The target was a DUF4154 domain-containing protein from Burkholderiales.

Target sequence: MDPVTPARRRPLLAFALGLLTAGMSHAQTDDAGGEVRIKAEFLYKFTAYVDWPDGALGAIDAPFVIGVQGSEAMLGELSQTLQGRTVQARPVQVRRVRAADADPAVHLLFLAQGETASARRGLLLVSEGASGEASPRAGAIQFLVVGGRVRFDVLLDGAERAGLRMSSRLLSVAHKVHAAAR

Starting nanobody, numbered sequentially along the chain: QVQLVESGGGLVQAGGSLRLSCAASERDDFINAMGWFRQAPGKEREFVAAITWFRGSTDYADSVKGRFTISRDNNKNTISLQMNSLKPEDTAVYYCAAAFGYLRYPLEEGYDHWGQGTQVTVSS

Predicted structure:
Amino acid sequence: MDPVTPARRRPLLAFALGLLTAGMSHAQTDDAGGEVRIKAEFLYKFTAYVDWPDGALGAIDAPFVIGVQGSEAMLGELSQTLQGRTVQARPVQVRRVRAADADPAVHLLFLAQGETASARRGLLLVSEGASGEASPRAGAIQFLVVGGRVRFDVLLDGAERAGLRMSSRLLSVAHKVHAAAR
Amino acid sequence: QVQLVESGGGLVQAGGSLRLSCAASERDDFINAMGWFRQAPGKEREFVAAITWFRGSTDYADSVKGRFTISRDNNKNTISLQMNSLKPEDTAVYYCAAAFGYLRYPLEEGYDHWGQGTQVTVSS
């Protein structure tokens, strides 16, 4: 058999063989770390495609605050992702949020799998889910993995409860857009 | 869907340089990496270079390290490939590719979208 995939095999021959077959049997180590990194990048991108209601972001120079609930890995990845960047033309802060905080002072809250939070005007809730089920606890955006790729659904009911407007560009790249119930 | 358009190909003498560019469509996508692949006549398509969109981390095929530089322009959906010290064996159709939410940037199967290709011919 001709080495029929030398281009594919050559650039990654040692790398792929070492990672896929022998040295790195923890797909979780590479995939999980990379998955969290991609989600952190998506969180940053979401902030450019969502409009917060008037007054929700405070004074012009007040920081945009991103909370992370239930994932130390995401807290670390977001800190790196946002280094040297602004959000909504503001300084950005990343903050750990505990489940016991009933009303955290954040504008976007990432909820790791299994975590929940109450809806609030001016709060973009972004959750993780295995099935992408639309519920009040799923918030306005829900991450999922489809075919080995990170994707997201938009839950318009959650966006409306929060007074958030989702750009048509964000909706066009979503895996699914769930209309408001009823 | 994202559409990718390559430009900058052409004919050049060995030792010369070319700069390829690739523009993604204006739709705001969640591209996490873009890369270049090439296919010479009668050969399998092979990886050339990739750059991660957010962090700018790069990876190169051994055959082009030190001669080619992939970069991301300040225009956030555009990448370039600066090709210096070109050799006749660099002759190929060069394809731009983009990955969405995928982790393994040098692997061809991780790219969701592909351009039509641009011809690079290096004469001796």

Every structure and effect described here was computed, and none was confirmed by experiment.

The first mutant was F30V/F100E. In the nanobody, F30 of CDR1 nestled among target residues F42, K45, F46, F152, L170 and V173, while F100 of CDR3 lay against target R151. Predicted affinity decreased sharply, and no reliable binding arrangement emerged. Valine may have been too small for that largely hydrophobic pocket, although either mutation could have contributed. The starting nanobody remained the parent sequence.

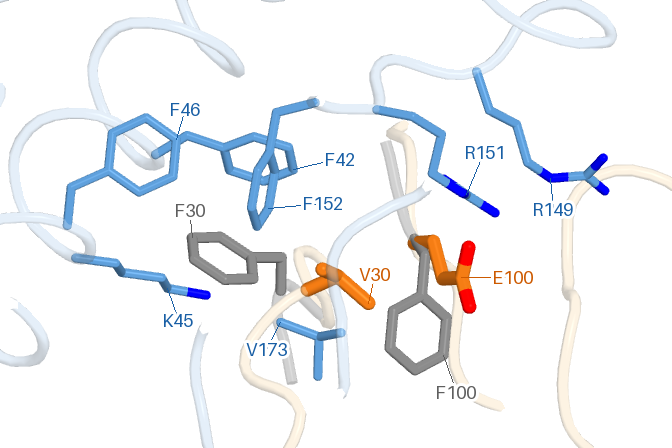
F30V/F100E laid onto the parent pose near target F42, F46 and R151, with old side chains gray, new ones orange and target residues blue. Only one of the repeated predictions is pictured each time, with dashes for its possible hydrogen bonds; the description keeps to bonds found in a majority of the models.

F54L/E108R changed F54 of CDR2, which rested on target E41, Y44, T81 and R85, and E108 of CDR3, which had no consistent partner. The pair was predicted to be strongly deleterious, and the mutant could not be placed with confidence. Losing a broad aromatic face was a plausible cause, but the charge reversal could also have mattered.

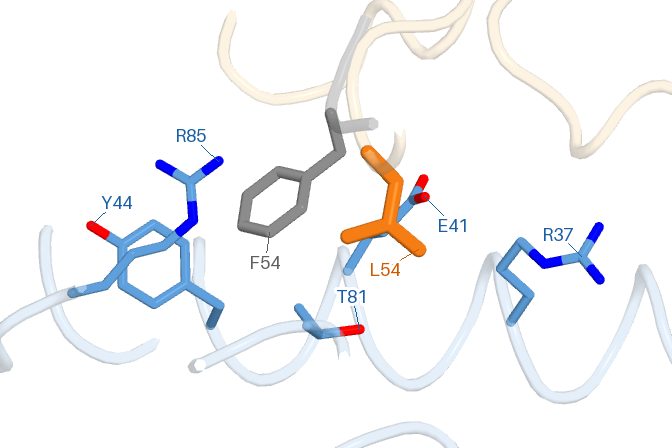
F54L laid onto the parent pose beside target E41, Y44, T81 and R85.

F30Y/E109T added a hydroxyl to the ring in the hydrophobic pocket and replaced a glutamate that grazed target R8 and R149. A large decrease in predicted affinity followed, with no dependable pose. Burying a hydroxyl without a hydrogen-bond partner is costly, which offered one explanation, though E109T could not be excluded.

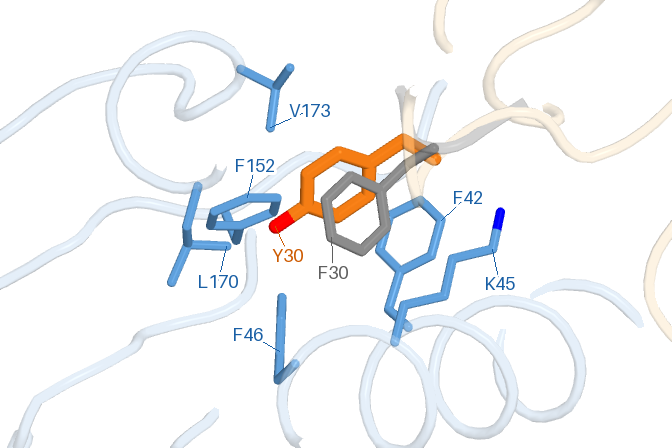
F30Y laid onto the parent pose among target F42, F46, F152 and L170.

Y102E replaced a CDR3 tyrosine that leaned on target G148 and R149. It was predicted to be neutral and was not kept. The nanobody shifted, leaving E102 brushing target I38, G148 and R149, while its D112 gained a salt bridge to target R151. That ion pair may have offset the lost packing.

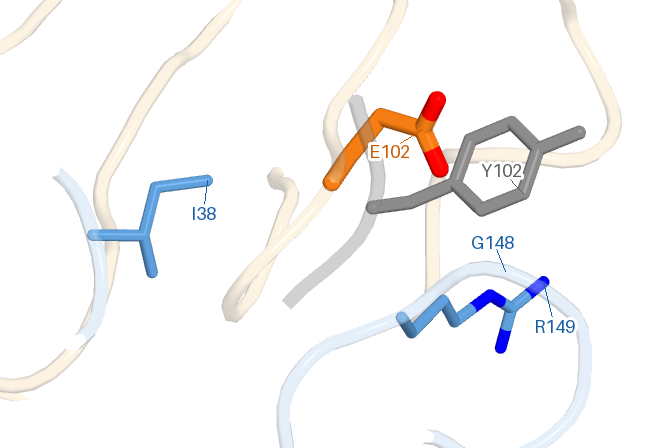
Y102E beside target I38, G148 and R149.

R104S removed a CDR3 arginine that only just reached target D31. Predicted affinity was essentially unchanged, so the parent sequence stood. In a shifted pose, the serine made passing contact with target Q28, suggesting that neither side chain contributed much.

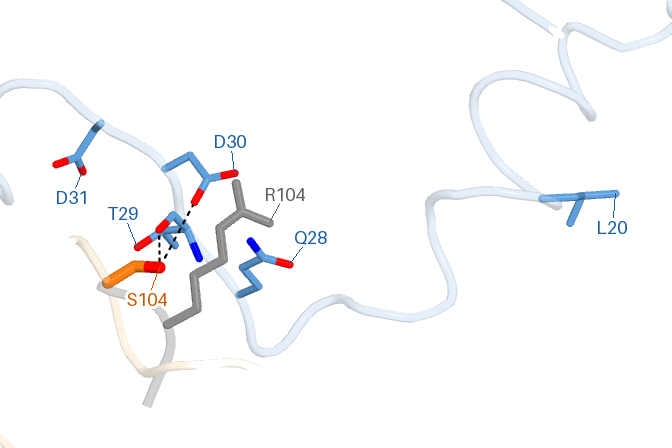
R104S near target Q28, D30 and D31.

R55N/E108W altered the unpartnered E108 together with R55 of CDR2. This arginine formed a salt bridge with target E77, hydrogen-bonded to the E77 backbone and to T81, and lay against target R37 despite their like charges. The mutant was predicted to be highly deleterious, and its placement was uncertain. Asparagine lacks the reach and charge for that salt bridge, though the bulky tryptophan may also have interfered.

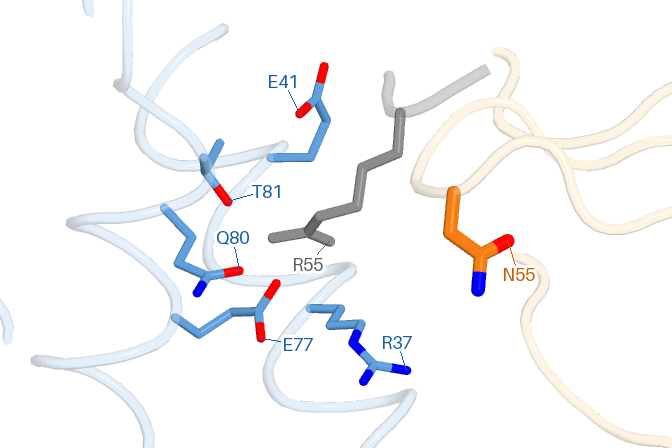
R55N near target R37, E41, E77 and T81.

R55L/G101L changed the same arginine along with G101 of CDR3, whose backbone hydrogen-bonded to that of target V150. Predicted affinity fell steeply, and no convincing complex formed. The lost charge, crowding at the backbone pairing, or both could have been responsible.

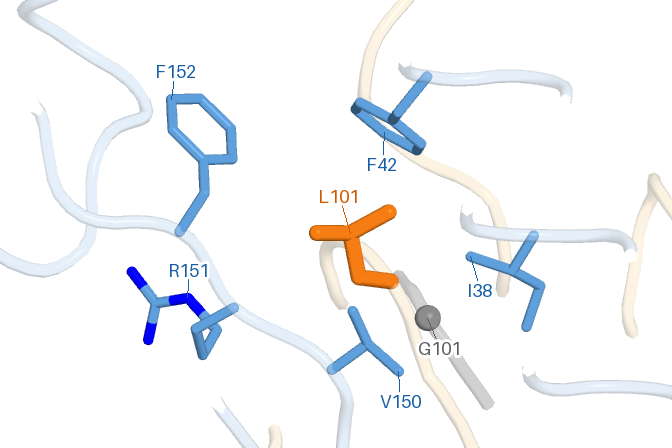
G101L near target I38, F42, V150 and R151.

F30L, made alone, exchanged the pocket-filling phenylalanine for a smaller, aliphatic side chain. It was predicted to be deleterious. The pose moved, and L30 touched target K45, Y49, R169 and V173, with a backbone hydrogen bond to K45, but no longer sat against F42, F46, F152 or L170. Hydrophobicity alone seemed insufficient without the ring's size and shape.

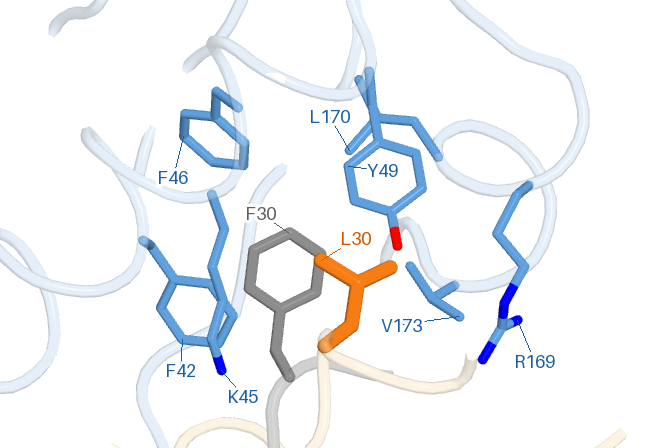
F30L among target F42, K45, Y49, R169 and V173.

G101Y/Y102R altered both the glycine paired with target V150 and the tyrosine resting on target G148 and R149. Predicted affinity decreased, and the pose was too uncertain to interpret. Bulk at nanobody position 101 or a positive charge near target R149 might each have been unfavorable.

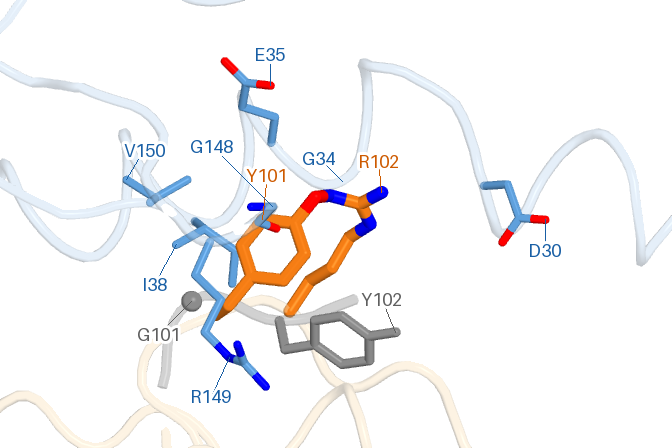
G101Y/Y102R near target E35, I38, R149 and V150.

Y102T put a small, beta-branched residue in place of the ring on target G148 and R149. The mutation was predicted to be beneficial, and this mutant became the parent sequence. T102 only skimmed target I38, G148 and R149, but the pose shifted and other CDR3 residues engaged: L103 settled on target V150, Y111 made a backbone hydrogen bond to target R149, and D112 formed a salt bridge with target R151. Threonine probably let the loop seat more favorably. Removing the ring could not be the whole explanation, since glutamate had also done so without benefit.

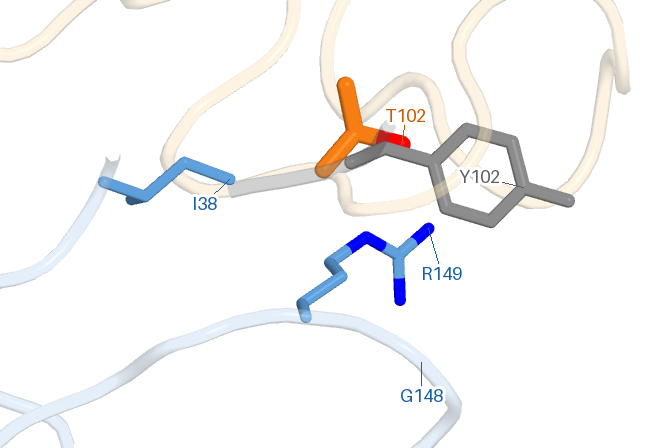
Y102T beside target I38, G148 and R149.

G101Y was then made alone in the new parent sequence, at the glycine bonded to target V150. Predicted affinity dropped greatly. The backbone bond survived and the tyrosine pressed against target F42, R151 and V173, but nanobody F30 lost contact with target F46 and L170, and F100 lost a backbone hydrogen bond to target R151. The added ring appeared to compete with F30 for space, gaining contacts at the expense of more valuable ones.

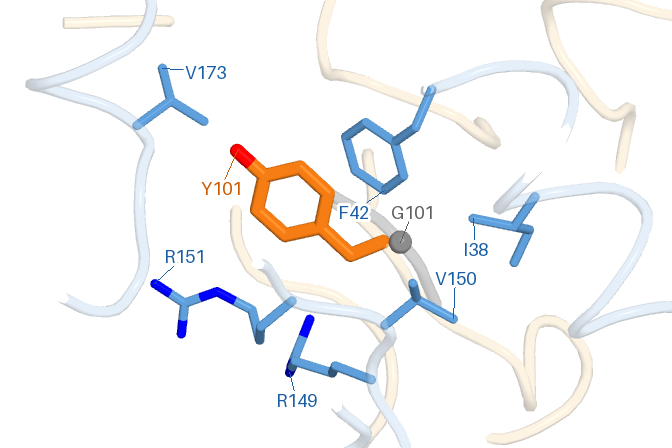
G101Y among target F42, V150, R151 and V173.

Y111L replaced the CDR3 tyrosine that made a backbone hydrogen bond to target R149. It was predicted to be severely deleterious, leaving no trustworthy pose. That contact did not explain the result, since leucine has the same backbone, but the ring may have supported the loop's shape.

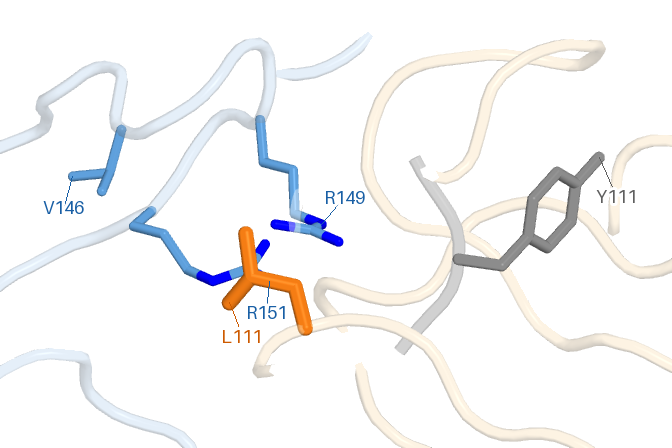
Y111L laid onto the parent pose near target V146, R149 and R151.

F100E, now on its own, introduced an acid where the nanobody made a backbone hydrogen bond to target R151. The mutation was predicted to be neutral and was not carried forward. E100 lightly touched target R149, V150, R151 and V173, and nanobody R55 lost a hydrogen bond to target Q80. Attraction to the nearby arginines may have balanced these losses. This tolerance pointed to F30V as the likelier problem in the first mutant, although the parent sequences differed.

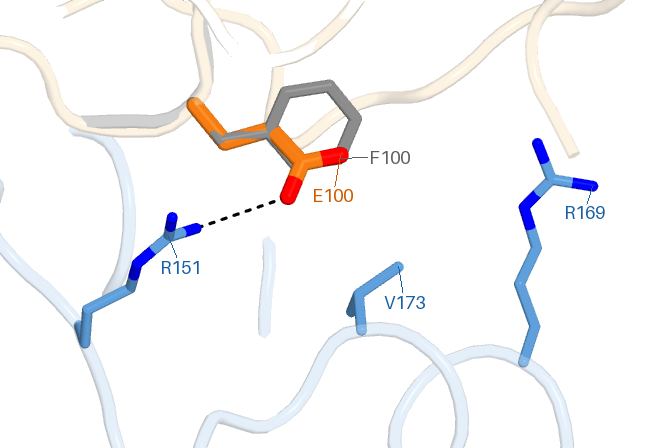
F100E near target R151, R169 and V173.

D28E lengthened a CDR1 aspartate that had marginal contact with target R169. Predicted affinity held about level, and the parent sequence was retained. E28 found no stable partner, and nanobody L103 slipped off target V150. Neither contact appeared decisive in this setting.

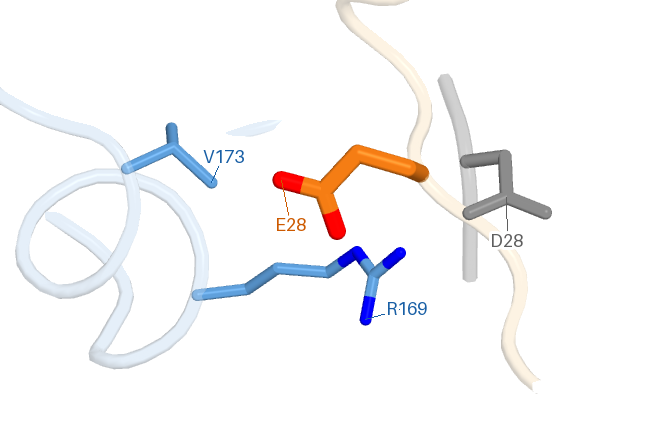
D28E near target R169 and V173.

L103M/G110T changed two CDR3 residues. L103 sat against target E35, I38, G148 and V150 and shared a backbone hydrogen bond with G148, while G110 scarcely reached target R149. Predicted affinity increased, making this mutant the parent sequence. M103 kept the leucine's contacts and extended to target V145, and T110 rested on R149, although nanobody E109 and Y111 lost their backbone hydrogen bonds to that arginine. The added packing probably outweighed those bonds, but neither mutation could be credited separately.

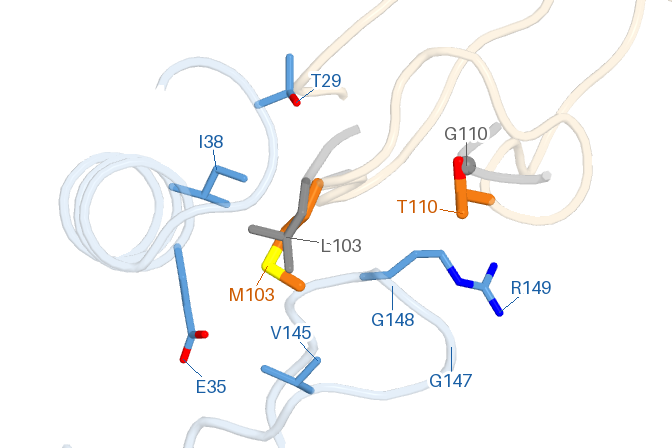
L103M/G110T near target E35, I38, V145, G148 and R149.

D112F placed an aromatic ring where a CDR3 aspartate formed salt bridges with target R149 and R151. The result was a large decrease in predicted affinity. F112 lay against R149, but both bridges vanished, the pose shifted, and nanobody F100 lost its backbone hydrogen bond to R151. Packing apparently could not replace a negative charge between the two arginines.

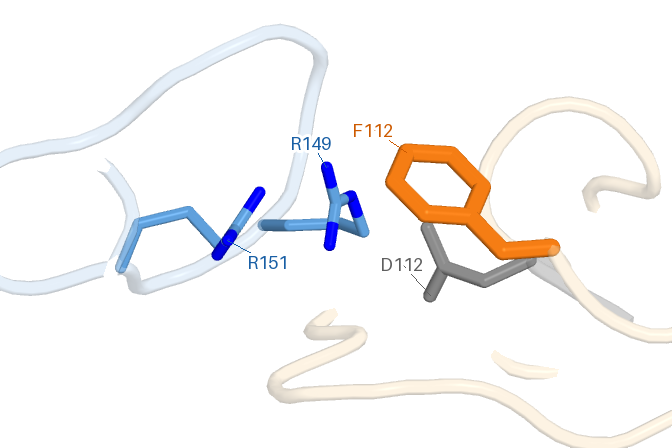
D112F beside target R149 and R151, with the parent nanobody laid onto the new pose.

D28E/N32V combined two CDR1 mutations. By now D28 formed a salt bridge with target R169, while N32 grazed target I38. The pair was predicted to be deleterious. E28 lost the bridge and merely brushed target V173, V32 met target F42, and nanobody F100 lost its backbone bond to target R151. The broken bridge was a possible cause, since D28E had been neutral only before that bridge existed, but the valine could also have contributed.

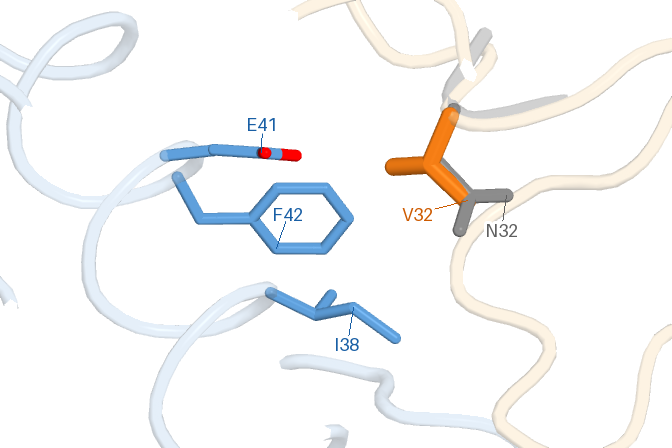
N32V near target I38, E41 and F42.

D29N/F30Y changed D29 of CDR1, which made a backbone hydrogen bond to target K45 and both touched and hydrogen-bonded to target Y49, along with F30 in the hydrophobic pocket. Predicted affinity decreased drastically, with no credible pose. Both mutants containing F30Y had fared very poorly, consistent with a pocket that disfavored the hydroxyl, though neither isolated it.

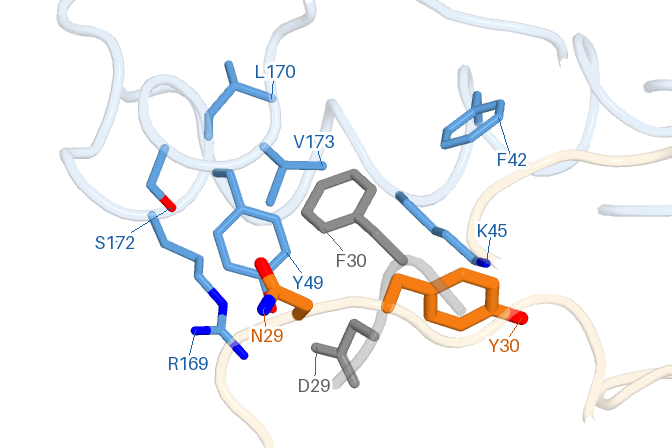
D29N/F30Y laid onto the parent pose near target F42, K45, Y49 and L170.

The best design overall was Y102T/L103M/G110T. Its predicted affinity was far higher than that of the starting nanobody, and its interface was modelled with moderate confidence.

Final sequence: QVQLVESGGGLVQAGGSLRLSCAASERDDFINAMGWFRQAPGKEREFVAAITWFRGSTDYADSVKGRFTISRDNNKNTISLQMNSLKPEDTAVYYCAAAFGTMRYPLEETYDHWGQGTQVTVSS

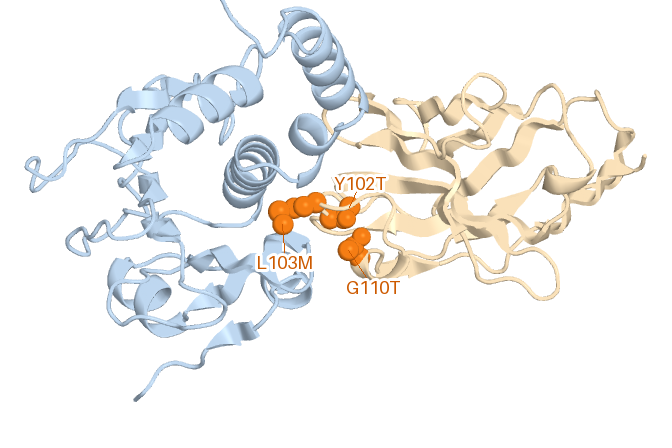
The final complex, with the target pale blue, the nanobody pale orange and the Y102T/L103M/G110T side chains as orange spheres.

Against this target, the predictions favored phenylalanine at nanobody position 30, filling the pocket around target F42, F46, L170 and V173. They also favored a CDR3 fitted closely along target G148 to R151, with glycine at 101 for backbone pairing, threonine at 102, tyrosine at 111 and an aspartate at 112 to bridge the two arginines. Methionine at 103 and threonine at 110 were favored together for their added packing. Evidence from double mutants, and therefore less certain, supported an aromatic residue at nanobody position 54 against target Y44, an arginine at 55 for target E41 and E77, and an aspartate at 28 for target R169. Nanobody positions 100 and 104 tolerated the single mutations tried. The changes to avoid were a smaller or probably a more polar residue at 30, bulk at 101, loss of the ring at 111 and loss of the negative charge at 112.